# Shaping an antibody interface against a TSCPD domain-containing protein

The target was a TSCPD domain-containing protein from the Asgard group, possibly a single domain of it, and the binder was an antibody Fv with heavy (HC) and light (LC) chains.

Target sequence: MTETEYTYNPADGTDTCKISFNFELIEEEGKIIIKQLTIDGEKGCIGHNKSISLLVRDRVIQDLPIEELKEAGCKRASSCSQELAKALELLLKSRNELLE

Starting design: VH: DVQLQESGPSLVKPSQTLSLTCSVTGDSLSIDSGSWIRKFPGNRLEYMGYVYLGELQLYNPSLKSRISITRDTSKNQYYLDLNSVTTEDTATYYCANLQRGYWGQGTLVTVSA VL: DIVLTQSPATLSVTPGNSVSLSCRASQSVSNYLHWYQQKSHESPRLLIKAANTLASGIPSRFSGSGSGTDFTLSINSVETEDFGMYFCQQSIQSLPTFGGGTKLEIK

Predicted structure:
């Protein structure tokens, strides 16, 4: 069991709330488990972000509904849910590249 | 061929921020990530962290509160910022891509009053 | 963290002789174990990828073996250009770690 911390920041120039996702992860037998998600930023929806953090706790990233999160938009060009989907995809992709 | 080159100050005072740049030249389109690794006096290597595609970073937990690694894809550059340095941060700093086995030549950074 | 223990710390050899360098992992790294050479005032150079795959441009006198926790780098007929530091590195975890190194020096 290995603990790892990742940070995701939305790309510069994208119309987002400019919030950061901080993931504390546990890797166990090929599964990536979110021990804790912390969402930092001044402009996000506080209640929504706290709910996301609670709902993903102890979840396996591979089991999360990433494709459905991509469709959870708001009035910004990319919502916090859409940015979370991007972060989760990058986490999975970057892990495969590190193991090569 | 891909080449990596570190640049930045060789002397930093305690409590300041150490800022380094890694410039990538050659076949840079094949490189999705950039790492920073340091070698202390006594030859101990420490993996500091990496940035993937500019948005995703992994940091060594021992450095988490002090480190930032970022990427500017348009310039083919990665950056290291290490805040609140002490003399224990004196080391040779390398940028690298471990998947491809590419390392820069390294830059010695001394932290001294 | 996975601790990589390299032995011996220093190995003195006469050119022309063969040597073996050891890397032992505190837990299994499967075959995700890599070897680097670092000469004085140079950057590390990848020698062996994935326990036993020779990196591009590396002379065939270098070879790697092992899996799990015990790994060996072998150099047949050491040449004067081979003196320097050798490090192992694991990539099974997202945070890589390095061994403490073995110094190969002229006897």
């Amino acid at each position: 069991m290995t603990e790892t911390e990742y940070t995701y920041n939305p790309a510069d120039g994208t119309d987002t709330c400019k919030i950061s996702f901080n993931f504390e992860l546990i890797e166990e037998e090929g599964k990536i488990i979110i021990k804790q998600l912390t969402i930092d930023g001044e402009k996000g929806c506080i209640g929504h972000n706290k709910s996301i953090s609670l709902l993903v706790r102890d979840r396996v990233i591979q089991d999360l509904p990433i494709e459905e999160l991509k469709e959870a938009g708001c009035k910004r060009a990319s919502s916090c849910s859409q940015e979370l989907a991007k972060a989760l995809e990058l986490l999975l992709k970057s892990r495969n590249e590190l193991l090569e | 061929d891909v080449q990596l080159q570190e640049s930045g100050p060789s002397l930093v005072k305690p409590s300041q921020t150490l800022s380094l740049t890694c410039s990538v030249t050659g076949d840079s389109l094949s490189i999705d990530s950039g790492s920073w690794i340091r070698k202390f006096p006594g030859n101990r290597l420490e993996y500091m962290g990496y940035v993937y595609l500019g948005e995703l970073q992994l940091y060594n937990p021992s450095l988490k509160s002090r480190i930032s690694i970022t990427r500017d894809t348009s310039k083919n550059q990665y950056y290291l910022d290490l805040n609140s340095v002490t003399t224990e941060d004196t080391a040779t700093y390398y940028c690298a891509n471990l998947q491809r086995g590419y390392w820069g030549q390294g830059t010695l950074v001394t932290v001294s009053a | 963290d996975i601790v990589l223990t390299q032995s011996p710390a220093t190995l003195s050899v006469t050119p022309g002789n063969s040597v073996s360098l050891s890397c032992r992992a505190s837990q299994s790294v499967s075959n995700y174990l890599h070897w680097y050479q670092q000469k004085s005032h140079e950057s590390p150079r990848l020698l062996i990828k994935a326990a036993n795959t020779l990196a591009s441009g590396i002379p065939s006198r270098f070879s790697g073996s092992g899996s799990g926790t015990d790994f060996t780098l072998s150099i047949n007929s050491v040449e004067t250009e081979d003196f320097g530091m050798y490090f192992c590195q694991q990539s099974i975890q997202s945070l890589p770690t390095f061994g403490g190194g073995t110094k190969l020096e002229i006897k």

Numbering is sequential along each chain, and residues without an HC or LC label belong to the target. All structures and binding effects were computed, and none has been tested by experiment.

The starting design spanned a target strand and helix. In CDR-H2, HC Glu55 and HC Gln57 formed backbone hydrogen bonds with Asn9 and Thr7, while HC Tyr50, HC Leu56 and HC Leu58 gathered around the strand's Tyr6. HC Tyr52 lay along the helix from Leu90 to Glu97, and the LC reached Thr2, Tyr6, Glu27 and Leu99. Each mutant was built on, and compared with, the best design so far, the incumbent.

## 1. HC positions 58 and 59, LC position 32

HC Leu58Ile + HC Tyr59Phe + LC Tyr32Thr gave a large predicted loss. In CDR-H2, HC Leu58 had rested against Tyr6 and HC Tyr59 had grazed Glu5 and Thr7; in CDR-L1, LC Tyr32 had covered Leu99. The mutant could not be placed reliably, so its contacts and the cause were unknown.

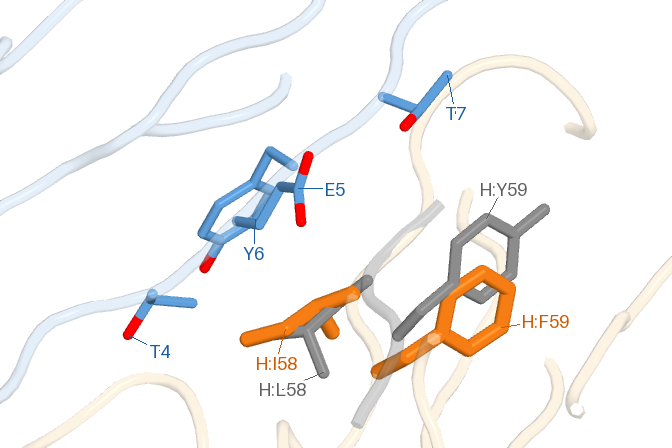
HC Leu58Ile and HC Tyr59Phe near target Glu5, Tyr6 and Thr7, with old side chains gray, new ones orange and target residues blue. Each close-up shows one of several predicted models, with close polar atoms joined by dashes; the text goes by what most predictions agree on, which may be fewer bonds.

## 2. HC positions 52 and 56

HC Tyr52Asn + HC Leu56Phe scored far below the incumbent in silico. HC Tyr52 had hydrogen-bonded to Glu97 while covering the helix, and HC Leu56 had bridged Tyr6, Leu90 and Leu91. Shrinking one and enlarging the other may have spoiled the fit, but no trustworthy complex emerged.

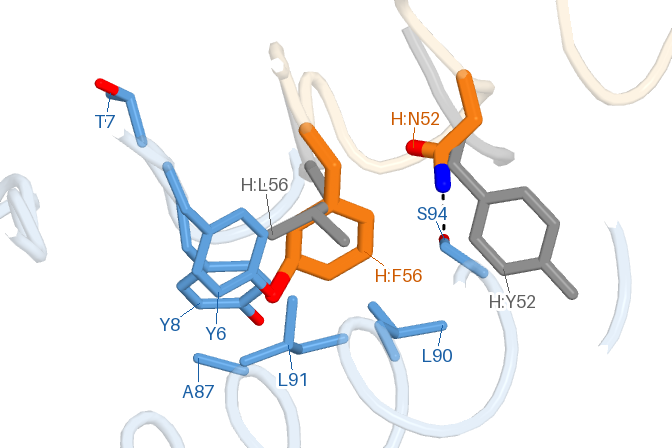
HC Tyr52Asn and HC Leu56Phe near target Tyr6, Leu90, Leu91 and Ser94.

## 3. LC position 94

LC Ser94Ala was computed to be favorable and became the incumbent. This CDR-L3 serine had hydrogen-bonded to Tyr6 and Glu27, whereas alanine simply sat against Tyr6. Burying a hydroxyl means stripping away its water, and those bonds may not have repaid that cost.

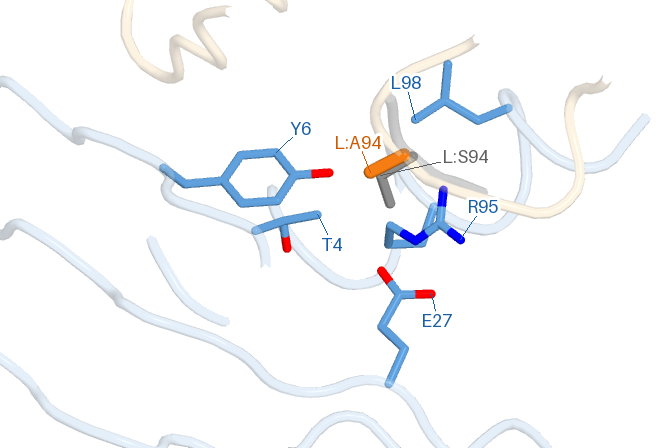
LC Ser94Ala near target Tyr6, Glu27 and Arg95.

## 4. HC position 58

HC Leu58Ile alone was expected to reduce affinity sharply. Both side chains contacted Tyr6, so the contacts did not explain the result. Isoleucine branches closer to the backbone and may fit this site poorly. This mutation could also have accounted for the first mutant's loss.

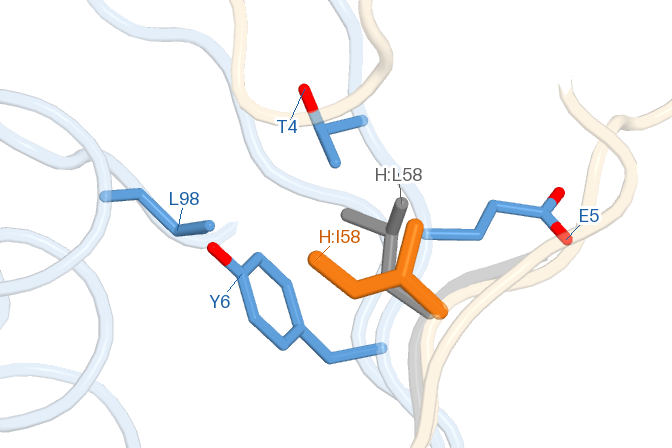
HC Leu58Ile near target Thr4 and Tyr6.

## 5. HC positions 53, 55 and 99

HC Leu53Glu + HC Glu55Val + HC Gln99Val produced a predicted gain, and all were carried forward. HC Leu53 had only brushed Leu90; glutamate leaned against it and formed a salt bridge with Lys93. HC Val55 lost the Leu90 contact but kept Tyr8, Ala11 and the backbone bond to Asn9. In CDR-H3, HC Val99 met Leu98, where glutamine had by now only skimmed Glu97. Charge pairing and nonpolar burial were both plausible contributors.

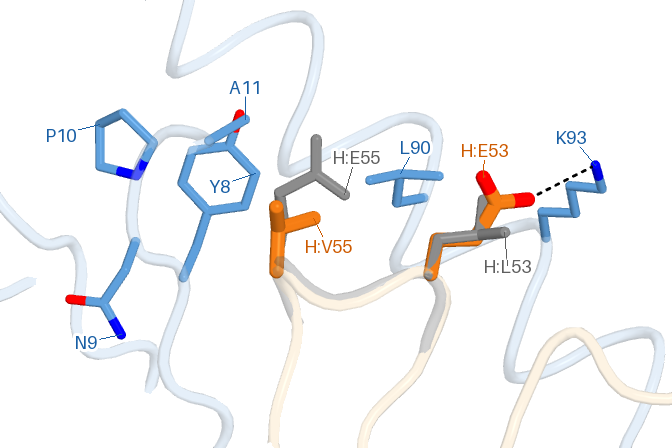
HC Leu53Glu and HC Glu55Val near target Tyr8, Ala11, Leu90 and Lys93.

## 6. LC positions 92 and 93

LC Ile92Tyr + LC Gln93Ser outperformed the incumbent in silico and replaced it. In CDR-L3, LC position 92 kept its backbone hydrogen bond to Arg95, and LC position 93 stayed against Thr2. These unchanged contacts left the gain unexplained.

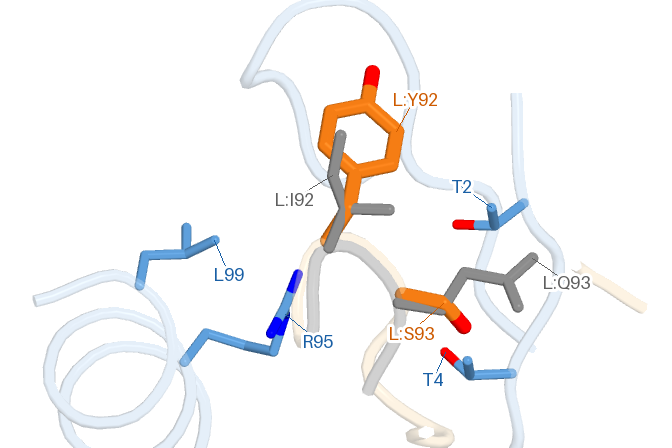
LC Ile92Tyr and LC Gln93Ser near target Thr2 and Arg95.

## 7. LC positions 32 and 93

LC Tyr32Gln + LC Ser93Gly was computed to be unfavorable. Glutamine preserved the Leu99 contact and added a hydrogen bond to its backbone, but glycine lost Thr2 and only grazed Arg95. Losing the aromatic ring or loosening CDR-L3 may have outweighed the new bond.

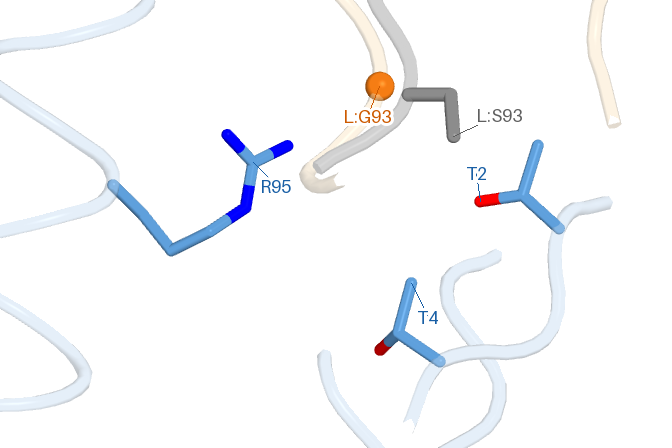
LC Ser93Gly near target Thr2, Thr4 and Arg95.

## 8. LC position 52

LC Asn52Ser left predicted binding essentially unchanged and was not retained. Neither residue at this CDR-L2 position touched the target consistently, in keeping with a neutral swap between small polar side chains.

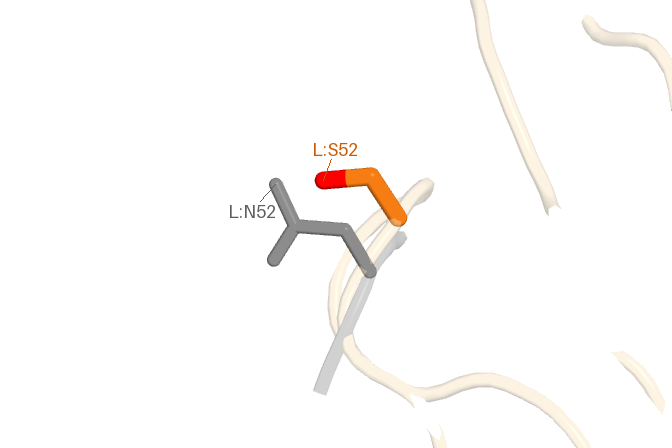
LC Asn52Ser, with no target residue close enough to be drawn.

## 9. HC position 99, LC position 91

A large predicted loss followed HC Val99Leu + LC Ser91Trp. Leucine kept valine's contact with Leu98 but lost Glu97. Tryptophan also pressed against Leu98, where serine had made only glancing contact. LC Tyr32 gained a hydrogen bond to the Leu99 backbone, while HC Tyr50 lost its bond to Ser94. The added bulk may have shifted the helix in its site.

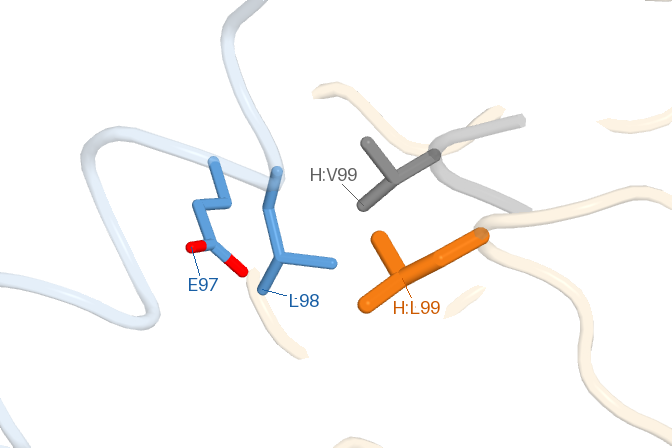
HC Val99Leu near target Glu97 and Leu98.

## 10. HC positions 55, 58 and 59

HC Val55Ile + HC Leu58Phe + HC Tyr59Phe underperformed heavily in silico. The original residues had lined the strand and adjoining loop, from Glu5 to Ala11. Without a dependable model of the mutant complex, crowding at Tyr6 by HC Phe58 remained only a possibility.

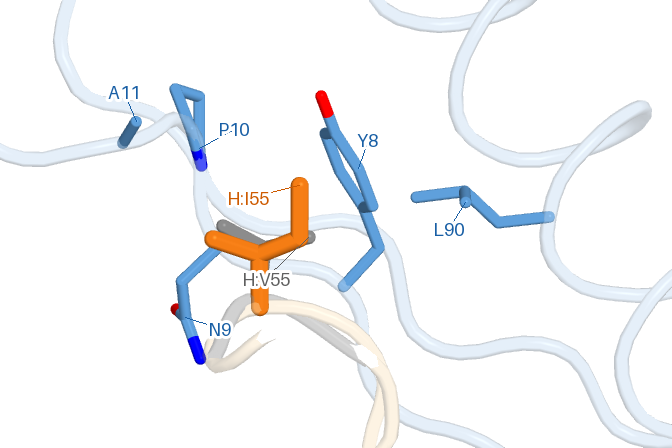
HC Val55Ile near target Tyr8, Asn9 and Ala11.

## 11. HC positions 52 and 58

HC Tyr52Phe + HC Leu58Pro was computed to be strongly unfavorable. Phenylalanine lacks the hydroxyl available for bonding to Glu97, and proline constrains the backbone where leucine had met Tyr6. Either could have mattered, but the binding orientation was too uncertain to tell.

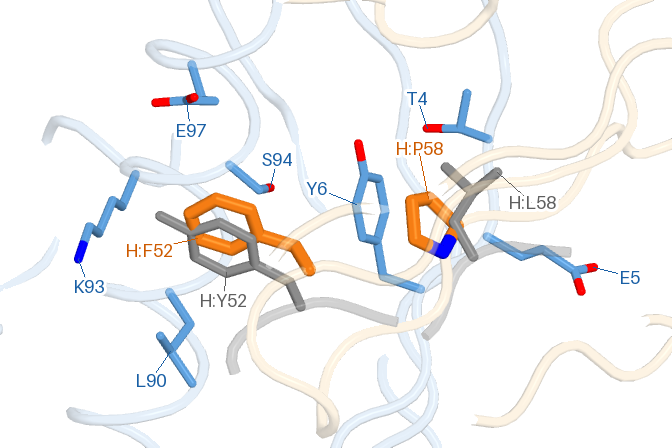
HC Tyr52Phe and HC Leu58Pro near target Tyr6, Ser94 and Glu97.

## 12. HC positions 56 and 59

HC Leu56Ile + HC Tyr59Phe was expected to reduce affinity greatly. Isoleucine retained Tyr6, Tyr8 and Leu90 but no longer reached Leu91. HC Phe59 lost the faint contact with Glu5, and HC Tyr50 gained one with Leu98. Poorer filling between strand and helix was plausible, although HC Tyr59Phe was never tested alone.

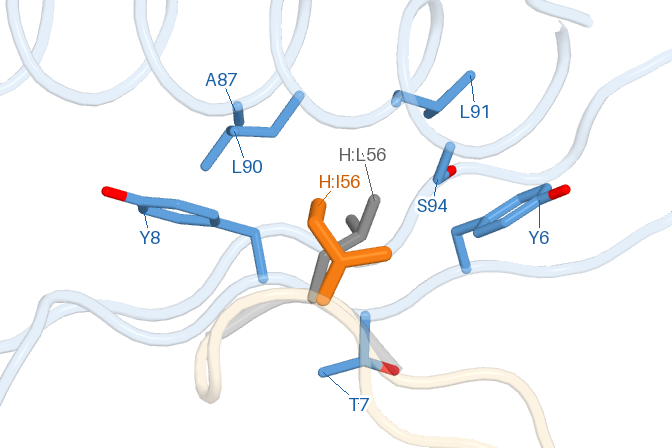
HC Leu56Ile near target Tyr6, Tyr8, Leu90 and Leu91.

## 13. HC position 55, LC position 94

HC Val55Glu + LC Ala94Ser, which restored the starting residues, scored below the incumbent in silico. Glutamate kept valine's contacts and also lay against Asn9. Serine gave up contact with Arg95 but regained hydrogen bonds to Tyr6 and Glu27, while LC Ser91 and LC Ser93 gained backbone bonds to Arg95. As the third mutant had suggested, extra hydrogen bonds need not offset the cost of burying polar groups.

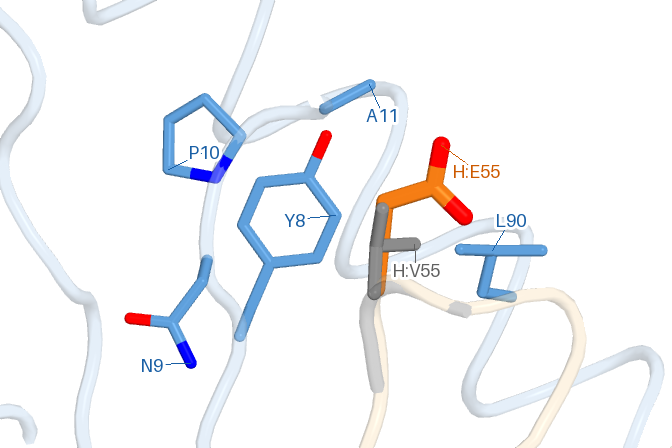
HC Val55Glu near target Tyr8, Asn9 and Ala11.

## 14. HC position 50, LC position 94

For HC Tyr50Leu + LC Ala94Val, the predicted loss was large. Leucine could not reproduce the tyrosine's hydrogen bond to Ser94, and valine added bulk where alanine had nestled among Thr4, Tyr6 and Arg95. No convincing bound structure was obtained, so both explanations stayed tentative.

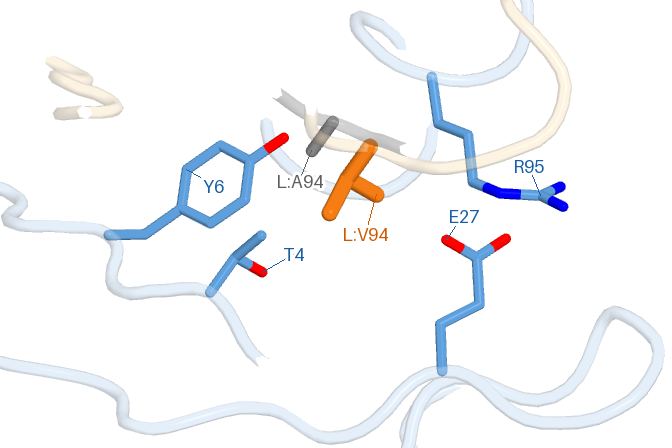
LC Ala94Val near target Thr4, Tyr6, Glu27 and Arg95.

## 15. HC positions 50, 58 and 99

HC Tyr50Glu + HC Leu58Tyr + HC Val99Asn fell far below the incumbent in silico. Glutamate lost the Ser94 bond and found no steady partner, while HC Tyr58 still met Tyr6. Asparagine traded valine's packing against Glu97 and Leu98 for a hydrogen bond to Glu97. CDR-L3 also lost contacts with Thr2, Tyr6 and Arg95, suggesting a disturbance across both chains.

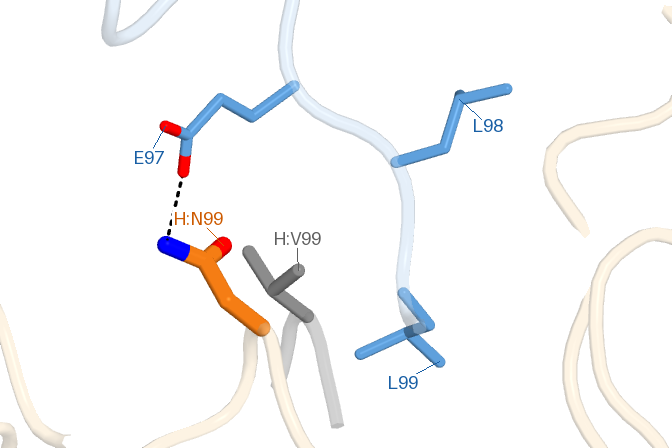
HC Val99Asn near target Glu97, Leu98 and Leu99.

## 16. LC positions 31 and 96

LC Asn31Ser + LC Pro96Leu was expected to enhance affinity and was kept. Neither position, in CDR-L1 and CDR-L3 respectively, contacted the target steadily before or after. Elsewhere, HC Leu58 reached Thr4 and LC Ser91 gained a backbone bond to Arg95, while HC Val99 lost Leu98 and LC Ala94 lost Thr4. The effect was probably indirect, perhaps because removing proline let CDR-L3 resettle.

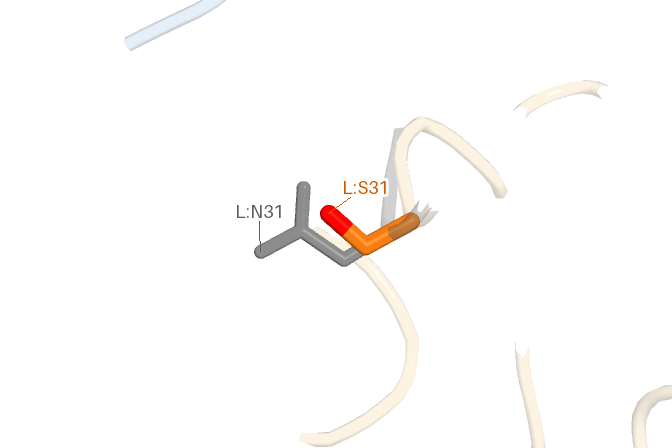
LC Asn31Ser, with no target residue close enough to be drawn.

## The final design

The best design carried HC Leu53Glu + HC Glu55Val + HC Gln99Val + LC Asn31Ser + LC Ile92Tyr + LC Gln93Ser + LC Ser94Ala + LC Pro96Leu. It far outperformed the start in silico, with a confidently modeled interface.

Final design: VH: DVQLQESGPSLVKPSQTLSLTCSVTGDSLSIDSGSWIRKFPGNRLEYMGYVYEGVLQLYNPSLKSRISITRDTSKNQYYLDLNSVTTEDTATYYCANLVRGYWGQGTLVTVSA VL: DIVLTQSPATLSVTPGNSVSLSCRASQSVSSYLHWYQQKSHESPRLLIKAANTLASGIPSRFSGSGSGTDFTLSINSVETEDFGMYFCQQSYSALLTFGGGTKLEIK

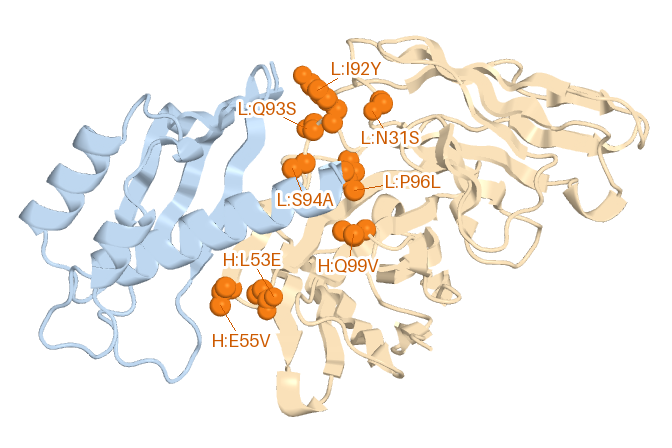
The final complex, with the target pale blue, the binder pale orange and side chains that differ from the start as orange spheres.

## What this target wants from a binder

The predictions favored a CDR-H2 that joined strand to helix. That meant backbone hydrogen bonds from HC Val55 and HC Gln57 to Asn9 and Thr7, and leucines at HC 56 and HC 58 against Tyr6, the former also reaching Leu90 and Leu91. Tyrosines at HC 50 and HC 52 combined ring packing with hydrogen bonds to Ser94 and Glu97. Every mutant that altered these leucines or tyrosines brought a large predicted loss, though only HC Leu58Ile was isolated.

Around this core, the models favored alanine over serine at LC 94 and retained LC Tyr32 against Leu99, CDR-L3 contacts with Thr2 and Arg95, and a salt bridge from HC Lys64 to Glu5. Valines at HC 55 and HC 99, HC Glu53, LC Ser31, LC Tyr92, LC Ser93 and LC Leu96 were supported only in combination, and the HC Glu53 salt bridge did not persist in the final model.

The predictions argued against reshaping the core leucines, adding bulk around Leu98, or introducing polar side chains merely to gain hydrogen bonds.